Biochemist: Which surface of the target does the binder cover?

Structural biologist: Mainly the strands of a small DUF2188 domain-containing protein from Erythrobacteraceae, plus an adjoining loop. The binder is a nanobody that reaches them with its CDR3 loop. All structures and binding effects here are computed, not measured.

Biochemist: The target sequence is: MHQYCLVTRDAGGKQVAEIEFECLSIAGALDKAKTRLRGSKAELYEDGRPVCSMELVAHTGAWLIGSP

The starting nanobody is: QVQLQESGGGLVQAGGSLRLSCAASGHTSSIYAIGWFRQAPGKEREFVGAIVWSSGSTSYADSVKDRFTISRDNAKNTVYLEMNNLKPEDTAVYYCAANLFPSSKLARISFYGYWGQGTQVTVSS

Modelled complex:
């Protein structure tokens, strides 16, 4: 079980939300993160270490997942 | 990647003072806050206090408030824990740790991803 924190930001870089949750793996964590995304950018942390970044693709509502 | 190294631990008499240092290296521009934690034998690691890297804003556990002070050297990547009026119950291994994202929850141990090896502080009665 790992502690995850999803830090979301608007387009200007201002923090919008900081969302904590637990999961067994990053795959499960990404599924949970997708339902909680806000703003236009996000970073996912596992036990305090960055594991991926996310960015909202304009006009699609979809989020692009990238390296930290 | 952030590397942290504590120093300054040792043996001190009750009522005495000690200053610990935490030297940060590596990707230090990523640091949001440095926290101090301690672990006494047979106990869980507990929050002592933290400093926000850029602003210098500090917070402390109630048990050490008014006795411990955290500061940062602006010219160095070093944070200090000044411990005054030490008590035997302050005996522990002291760790510094780095939190890389903005948070109001500076005492949340799971938010700290990078840790030093620890330095022993022993307070004799």
């Amino acid at each position: 079980m790992h502690q995850y924190c999803l830090v979301t930001r608007d387009a200007g870089g201002k923090q919008v939300a900081e969302i904590e949750f637990e999961c067994l793996s990053i795959a499960g964590a990404l599924d949970k993160a997708k339902t909680r995304l806000r703003g236009s950018k996000a970073e996912l942390y596992e036990d305090g270490r960055p594991v991926c970044s996310m960015e909202l693709v304009a006009h699609t509502g979809a989020w692009l997942i990238g390296s930290p | 990647q952030v590397q942290l190294q504590e120093s300054g631990g040792g043996l001190v008499q009750a009522g005495g003072s000690l200053r610990l240092s935490c030297a940060a290296s590596g990707h230090t521009s990523s640091i949001y806050a440095i926290g101090w934690f301690r672990q006494a034998p047979g106990k869980e690691r507990e929050f002592v206090g933290a400093i926000v890297w850029s602003s210098g804003s500090t917070s402390y556990a109630d048990s050490v408030k008014d006795r411990f002070t955290i500061s940062r050297d602006n010219a160095k990547n070093t944070v200090y824990l000044e411990m005054n009026n030490l008590k035997p119950e302050d005996t522990a291994v002291y760790y510094c740790a780095a939190n890389l994202f903005p948070s109001s929850k500076l005492a949340r141990i799971s938010f700290y991803g990078y840790w030093g090896q620890g330095t022993q502080v022993t307070v004799s009665s």

Numbering is sequential along each chain, not by an antibody scheme. Each trial is compared with the best design so far, the reference. What does trial 1 change in the nanobody?

Structural biologist: S to G at position 103, R to L at 108 and S to Q at 110. S103 hydrogen-bonds to the target's E18, R108 forms a salt bridge with its E20, and S110 touches its Q3 and bonds backbone to backbone with its G48. The variant is predicted to bind worse. It has no reliable placement, perhaps because two polar links disappear.

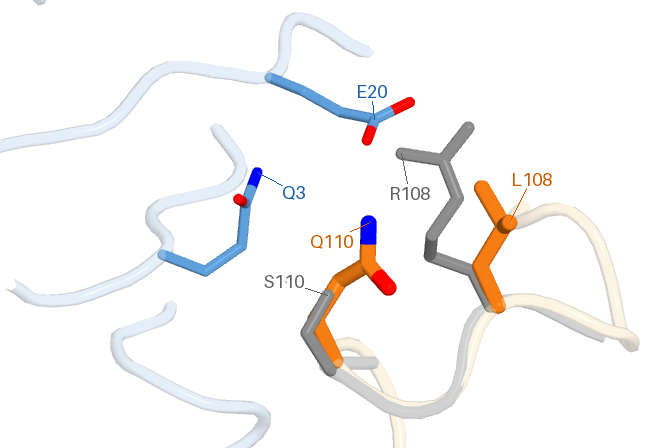
Swaps at 108 and 110, overlaid on the earlier pose near target Q3 and E20, with old side chains gray, new ones orange and target residues blue. Each close-up shows one of several predicted models, with close polar atoms joined by dashes; the text counts only contacts that most of the models share.

Biochemist: Trial 2 has L to T at position 106 and G to A at 113?

Structural biologist: L106 has no steady contact, while the G113 backbone bonds to the target's R49. The pair is expected to hurt. The pose is uncertain, but position 113 may lack room for a side chain.

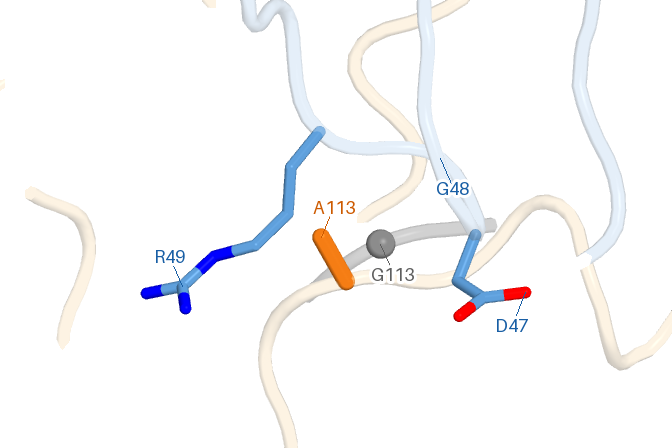
G to A at 113, near target D47, G48 and R49.

Biochemist: And trial 3?

Structural biologist: F to Y at position 101, F to N at 111 and Y to D at 114. F101 rests on the target's C5, V7 and Y45, F111 on its C5 and E20, and Y114 on its R49. This is a predicted loss. No clear pose emerges, plausibly because two rings give way to small polar groups.

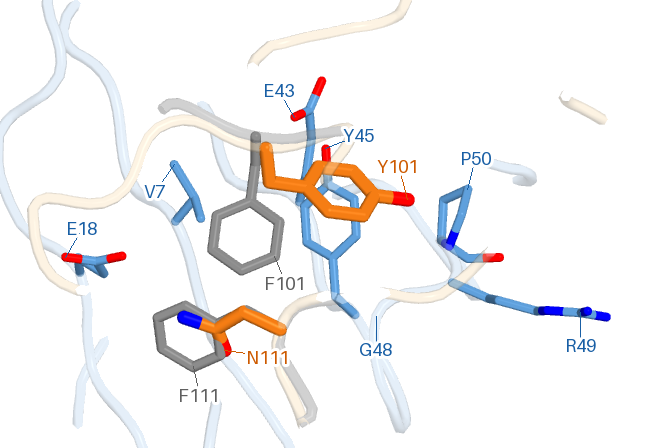
Swaps at 101 and 111, overlaid on the earlier pose near target V7, E18 and Y45.

Biochemist: What about trial 4, S to P at position 110 and G to Y at 113?

Structural biologist: The old residues make backbone bonds to the target's G48 and R49. The variant is inferior by the score. Its placement is unresolved, though proline and a bulky ring could each distort that backbone.

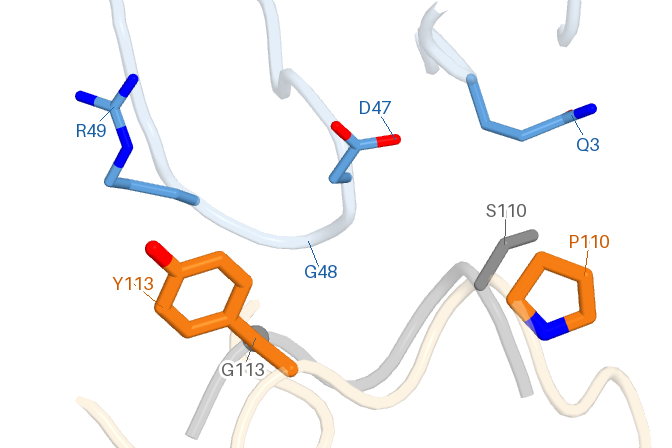
Swaps at 110 and 113, near target Q3, G48 and R49.

Biochemist: Trial 5?

Structural biologist: S to G at position 110 and Y to T at 114, replacing residues that touch the target's Q3 and R49. Together they are expected to hurt. The model gives no dependable pose; smaller side chains may leave too little contact.

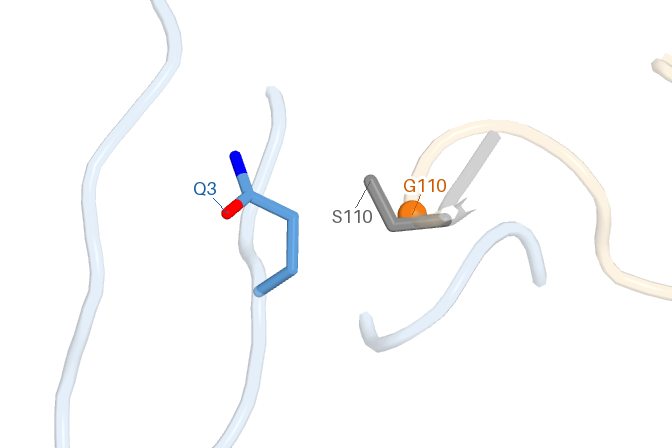
S to G at 110, near target Q3.

Biochemist: Trial 6 combines F to S at position 101, R to L at 108 and G to Q at 113.

Structural biologist: The originals cover the target's C5, V7 and Y45, pair with its E20 and bond to its R49, respectively. Binding is predicted to be worse. With the pose unsettled, I can only suspect the missing ring, the missing charge or crowding at 113.

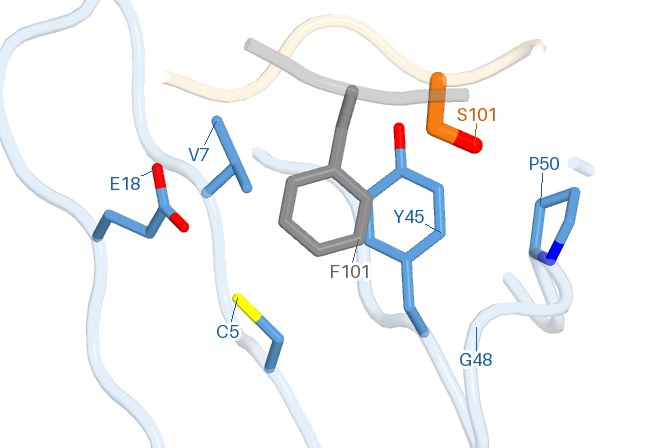
F to S at 101, near target C5, V7 and Y45.

Biochemist: What changes in trial 7?

Structural biologist: V to I at position 52 in CDR2, P to N at 102 and F to W at 111. V52 has no steady contact, P102 grazes the target's R9, Q15 and E18, and F111 meets its C5 and E20. This is a predicted gain and becomes the reference. I52 stays out of contact, N102 touches the target's Q15 and makes a backbone hydrogen bond with it, and W111 extends to its Q3 and Y4. Either addition could contribute.

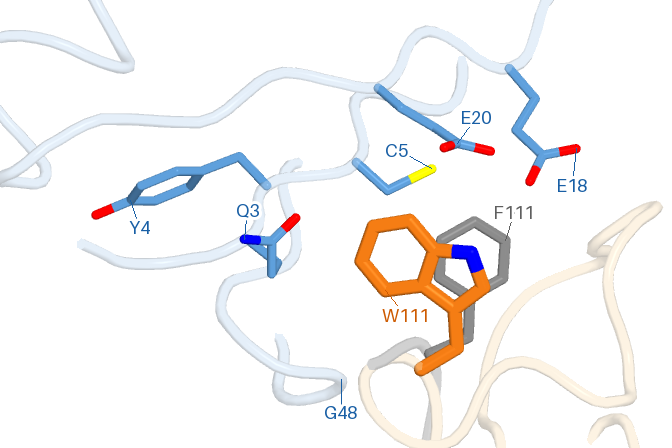
F to W at 111, near target Q3, Y4, C5 and E20.

Biochemist: Trial 8 has I to T at position 109 and W to F at 111?

Structural biologist: I109 has no steady contact, and W111 spans the target's Q3, Y4, C5 and E20. The score is about level, so the reference stays. T109 adds no contact and F111 keeps only the target's E20, suggesting that tryptophan's extra reach matters little here.

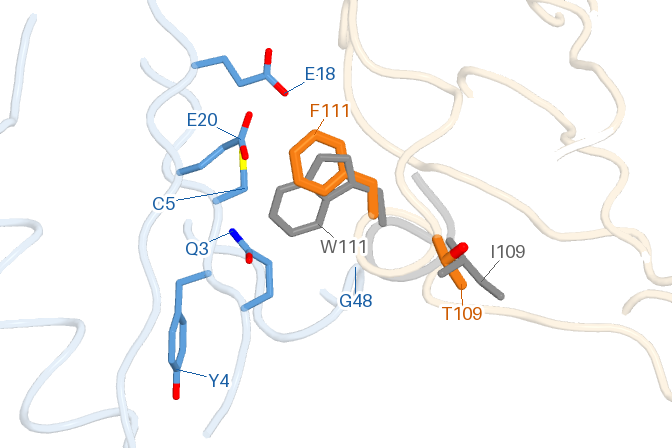
Swaps at 109 and 111, near target Q3, Y4, C5 and E20.

Biochemist: And trial 9?

Structural biologist: S to F at position 103 and S to A at 104. Both serines hydrogen-bond to the target's E18, S104 through backbone. The variant is predicted to bind far worse. It cannot be placed confidently, and nonpolar groups probably suit that carboxylate poorly.

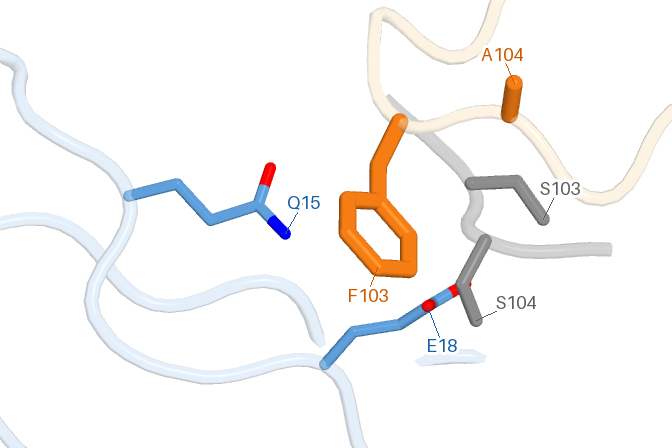
Swaps at 103 and 104, near target Q15 and E18.

Biochemist: Trial 10 brings S to D at position 55 and K to R at 105.

Structural biologist: S55, in CDR2, lacks steady contact, while K105 forms a salt bridge with the target's E20. Predicted binding is about unchanged, and neither swap is kept. D55 stays out of contact and R105 preserves the bridge, so either positive side chain seems to serve.

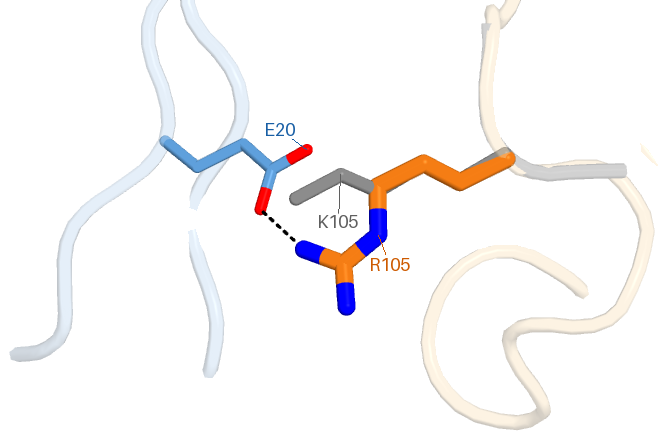
K to R at 105, near target E20.

Biochemist: What is in trial 11?

Structural biologist: S to E at position 104, S to R at 110 and W to F at 111. The old residues meet the target at E18, at Q3 and G48, and at Q3, Y4, C5 and E20, respectively. The result is a large predicted loss. The pose is unreliable, but glutamate could repel the target's E18, and arginine may not fit at 110.

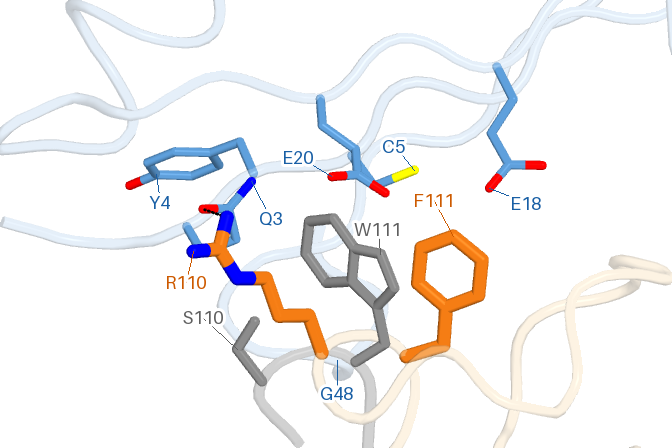
Swaps at 110 and 111, near target Q3, C5 and G48.

Biochemist: Trial 12?

Structural biologist: Y to K at position 32 in CDR1 and W to L at 53 in CDR2. Neither original touches the target steadily. The variant is superior by the score and becomes the reference. The new residues make no steady contact either, so contacts don't explain the gain.

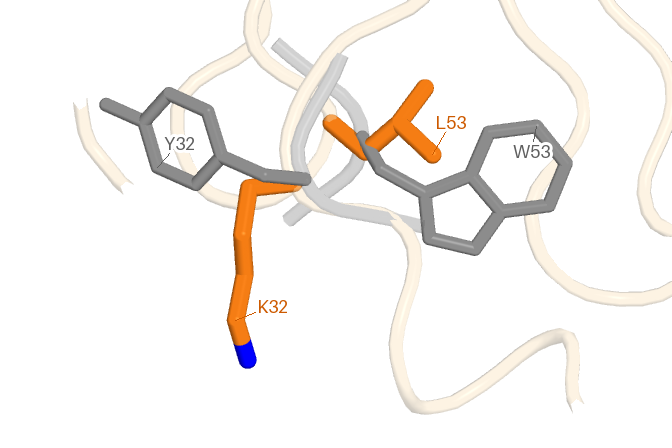
Swaps at 32 and 53, with no target residue close enough to draw.

Biochemist: Trial 13 combines K to R at position 105, I to T at 109 and W to F at 111.

Structural biologist: K105 lies against the target's E20 and pairs with its charge, I109 has no steady partner, and W111 covers the target's Q3, Y4, C5 and E20. The combination is expected to hurt. R105 keeps the bridge, T109 gains no contact and F111 touches only the target's E20, so reduced packing may contribute.

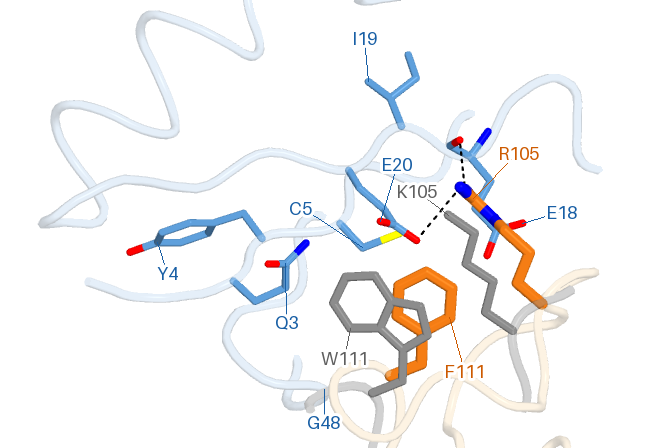
Swaps at 105 and 111, near target Q3, C5 and E20.

Biochemist: And trial 14, just K to R at position 105 and W to F at 111?

Structural biologist: Starting from those same contacts, predicted binding is about equal, and the reference stands. R105 bridges the target's E18 and E20 and bonds to the E18 backbone, F111 touches its C5 and E20, and the binder's S104 loses its backbone bond to E18. These may cancel out. The comparison implicates threonine at 109 in trial 13, although trial 8 tolerated it.

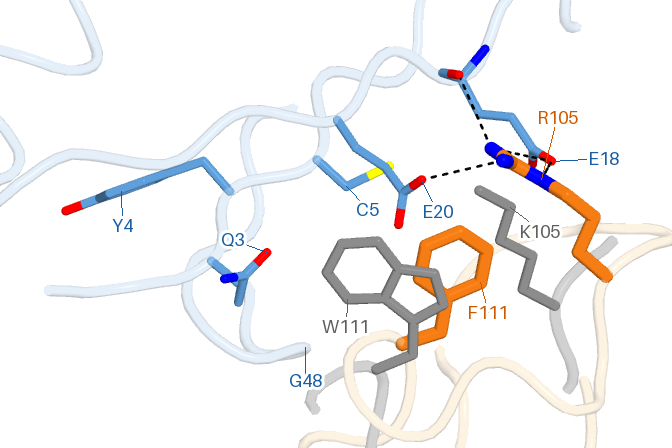
Swaps at 105 and 111, near target C5, E18 and E20.

Biochemist: What does trial 15 change?

Structural biologist: F to W at position 101 and Y to W at 114. F101 sits on the target's C5, V7 and Y45, and Y114 on its R49. This variant is predicted to bind better and becomes the reference. W101 adds the target's G48 and E18, hydrogen-bonding to the latter, and W114 adds its P50. The binder's S104 and W111 also gain bonds to E18, though W111 loses the target's Q3. Broader rings and more bonding around that glutamate probably help, but the swaps can't be separated.

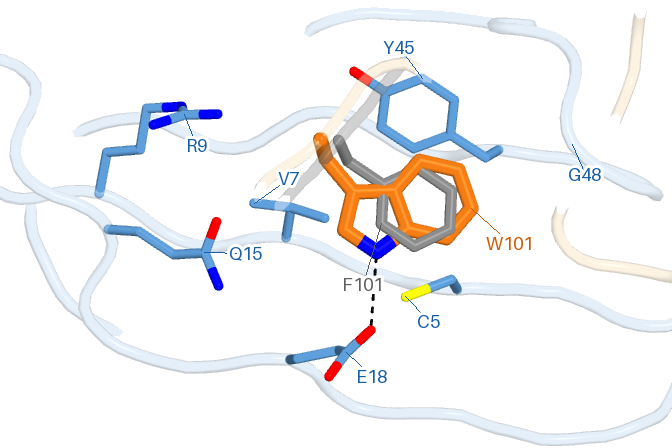
F to W at 101, near target C5, V7, E18, Y45 and G48.

Biochemist: Trial 16 has L to E at position 100 and S to T at 110?

Structural biologist: L100 leans on the target's P50, and S110 meets its Q3 and G48. The variant is far inferior by the score. No trustworthy pose results; a charge may suit that proline badly, or branching may disturb position 110.

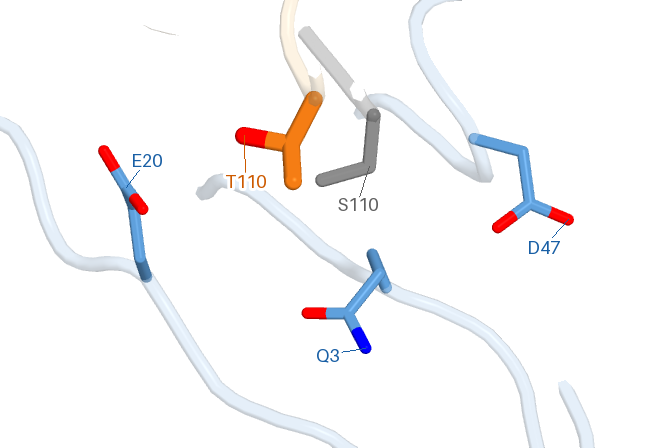
S to T at 110, near target Q3, E20 and D47.

Biochemist: Trial 17?

Structural biologist: S to G at position 104 and S to N at 110. S104 bonds to the target's E18, and S110 contacts its Q3 and G48. They are expected to hurt greatly. Placement is doubtful, and the lost hydroxyl at 104 or an altered loop shape could be responsible.

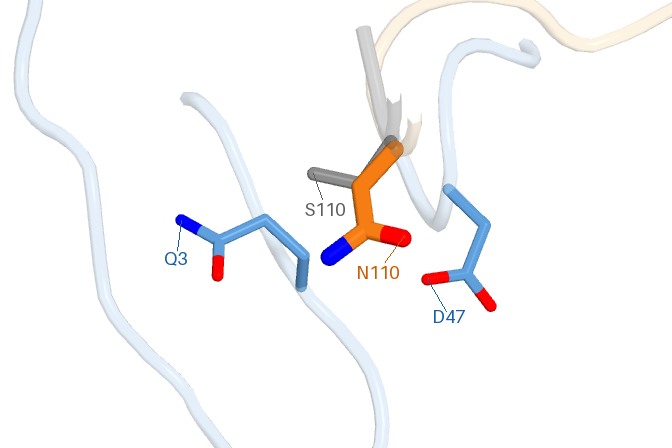
S to N at 110, near target Q3 and D47.

Biochemist: What about trial 18?

Structural biologist: N to R at position 102, K to R at 105 and G to S at 113. The originals engage the target's Q15, E20 and R49, respectively. It is a large predicted loss. The pose is indeterminate, but arginine at 105 was tolerated earlier, so suspicion falls on 102 and 113.

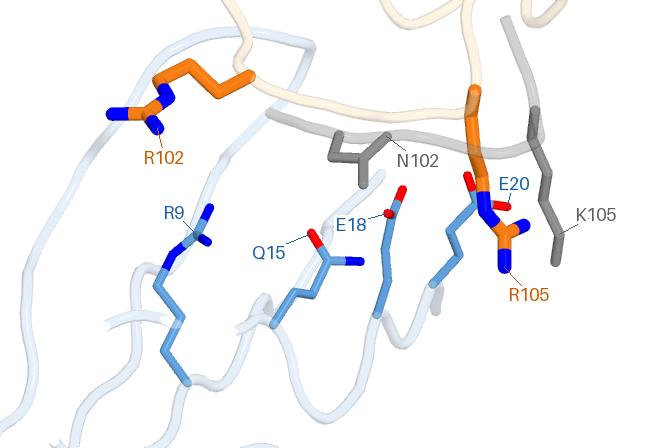
Swaps at 102 and 105, near target R9, Q15, E18 and E20.

Biochemist: And trial 19?

Structural biologist: L to I at position 100, S to F at 103 and W to I at 111. L100 touches the target's P50, S103 and W111 bond to its E18, and W111 also covers its Y4, C5 and E20. Binding is predicted to be far worse. The model finds no convincing placement, possibly because neither new residue at 103 or 111 can donate a side-chain hydrogen bond.

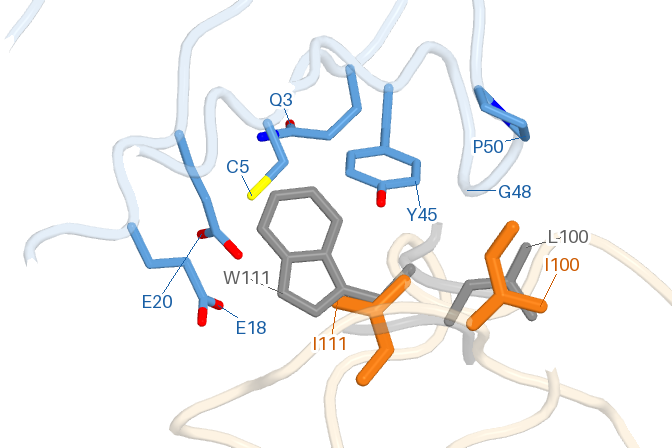
Swaps at 100 and 111, near target C5, E18, E20 and P50.

Biochemist: Which design is best overall?

Structural biologist: That of trial 15, which also carries the swaps from trials 7 and 12. It is predicted to bind far better than the start, with moderate confidence in the interface.

Its sequence is: QVQLQESGGGLVQAGGSLRLSCAASGHTSSIKAIGWFRQAPGKEREFVGAIILSSGSTSYADSVKDRFTISRDNAKNTVYLEMNNLKPEDTAVYYCAANLWNSSKLARISWYGWWGQGTQVTVSS

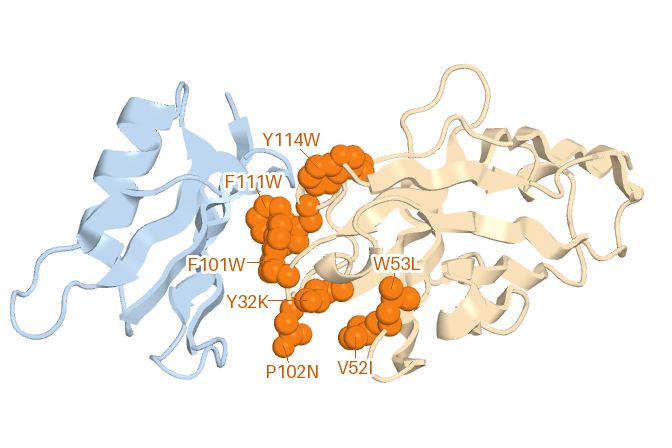
The final complex, with the target pale blue, the binder pale orange and side chains that differ from the start as orange spheres.

Biochemist: So what does this target want from a binder?

Structural biologist: The predictions favor aromatic cover and partners for two glutamates. In the binder, that means tryptophan at 101 over the target's C5, V7 and Y45, tryptophan or phenylalanine at 111 by its C5 and E20, and tryptophan at 114 with leucine at 100 around its P50. Serines at 103 and 104 bond to the target's E18, while lysine or arginine at 105 and arginine at 108 pair with its E20. N102, S110 and G113 supply backbone bonds to the target's Q15, G48 and R49.

The predictions disfavor replacing the binder's S110 or G113, changing the serines beside the target's E18, removing the charge at 108, or trading rings for small side chains. Those swaps always came with others, so each warning remains an inference.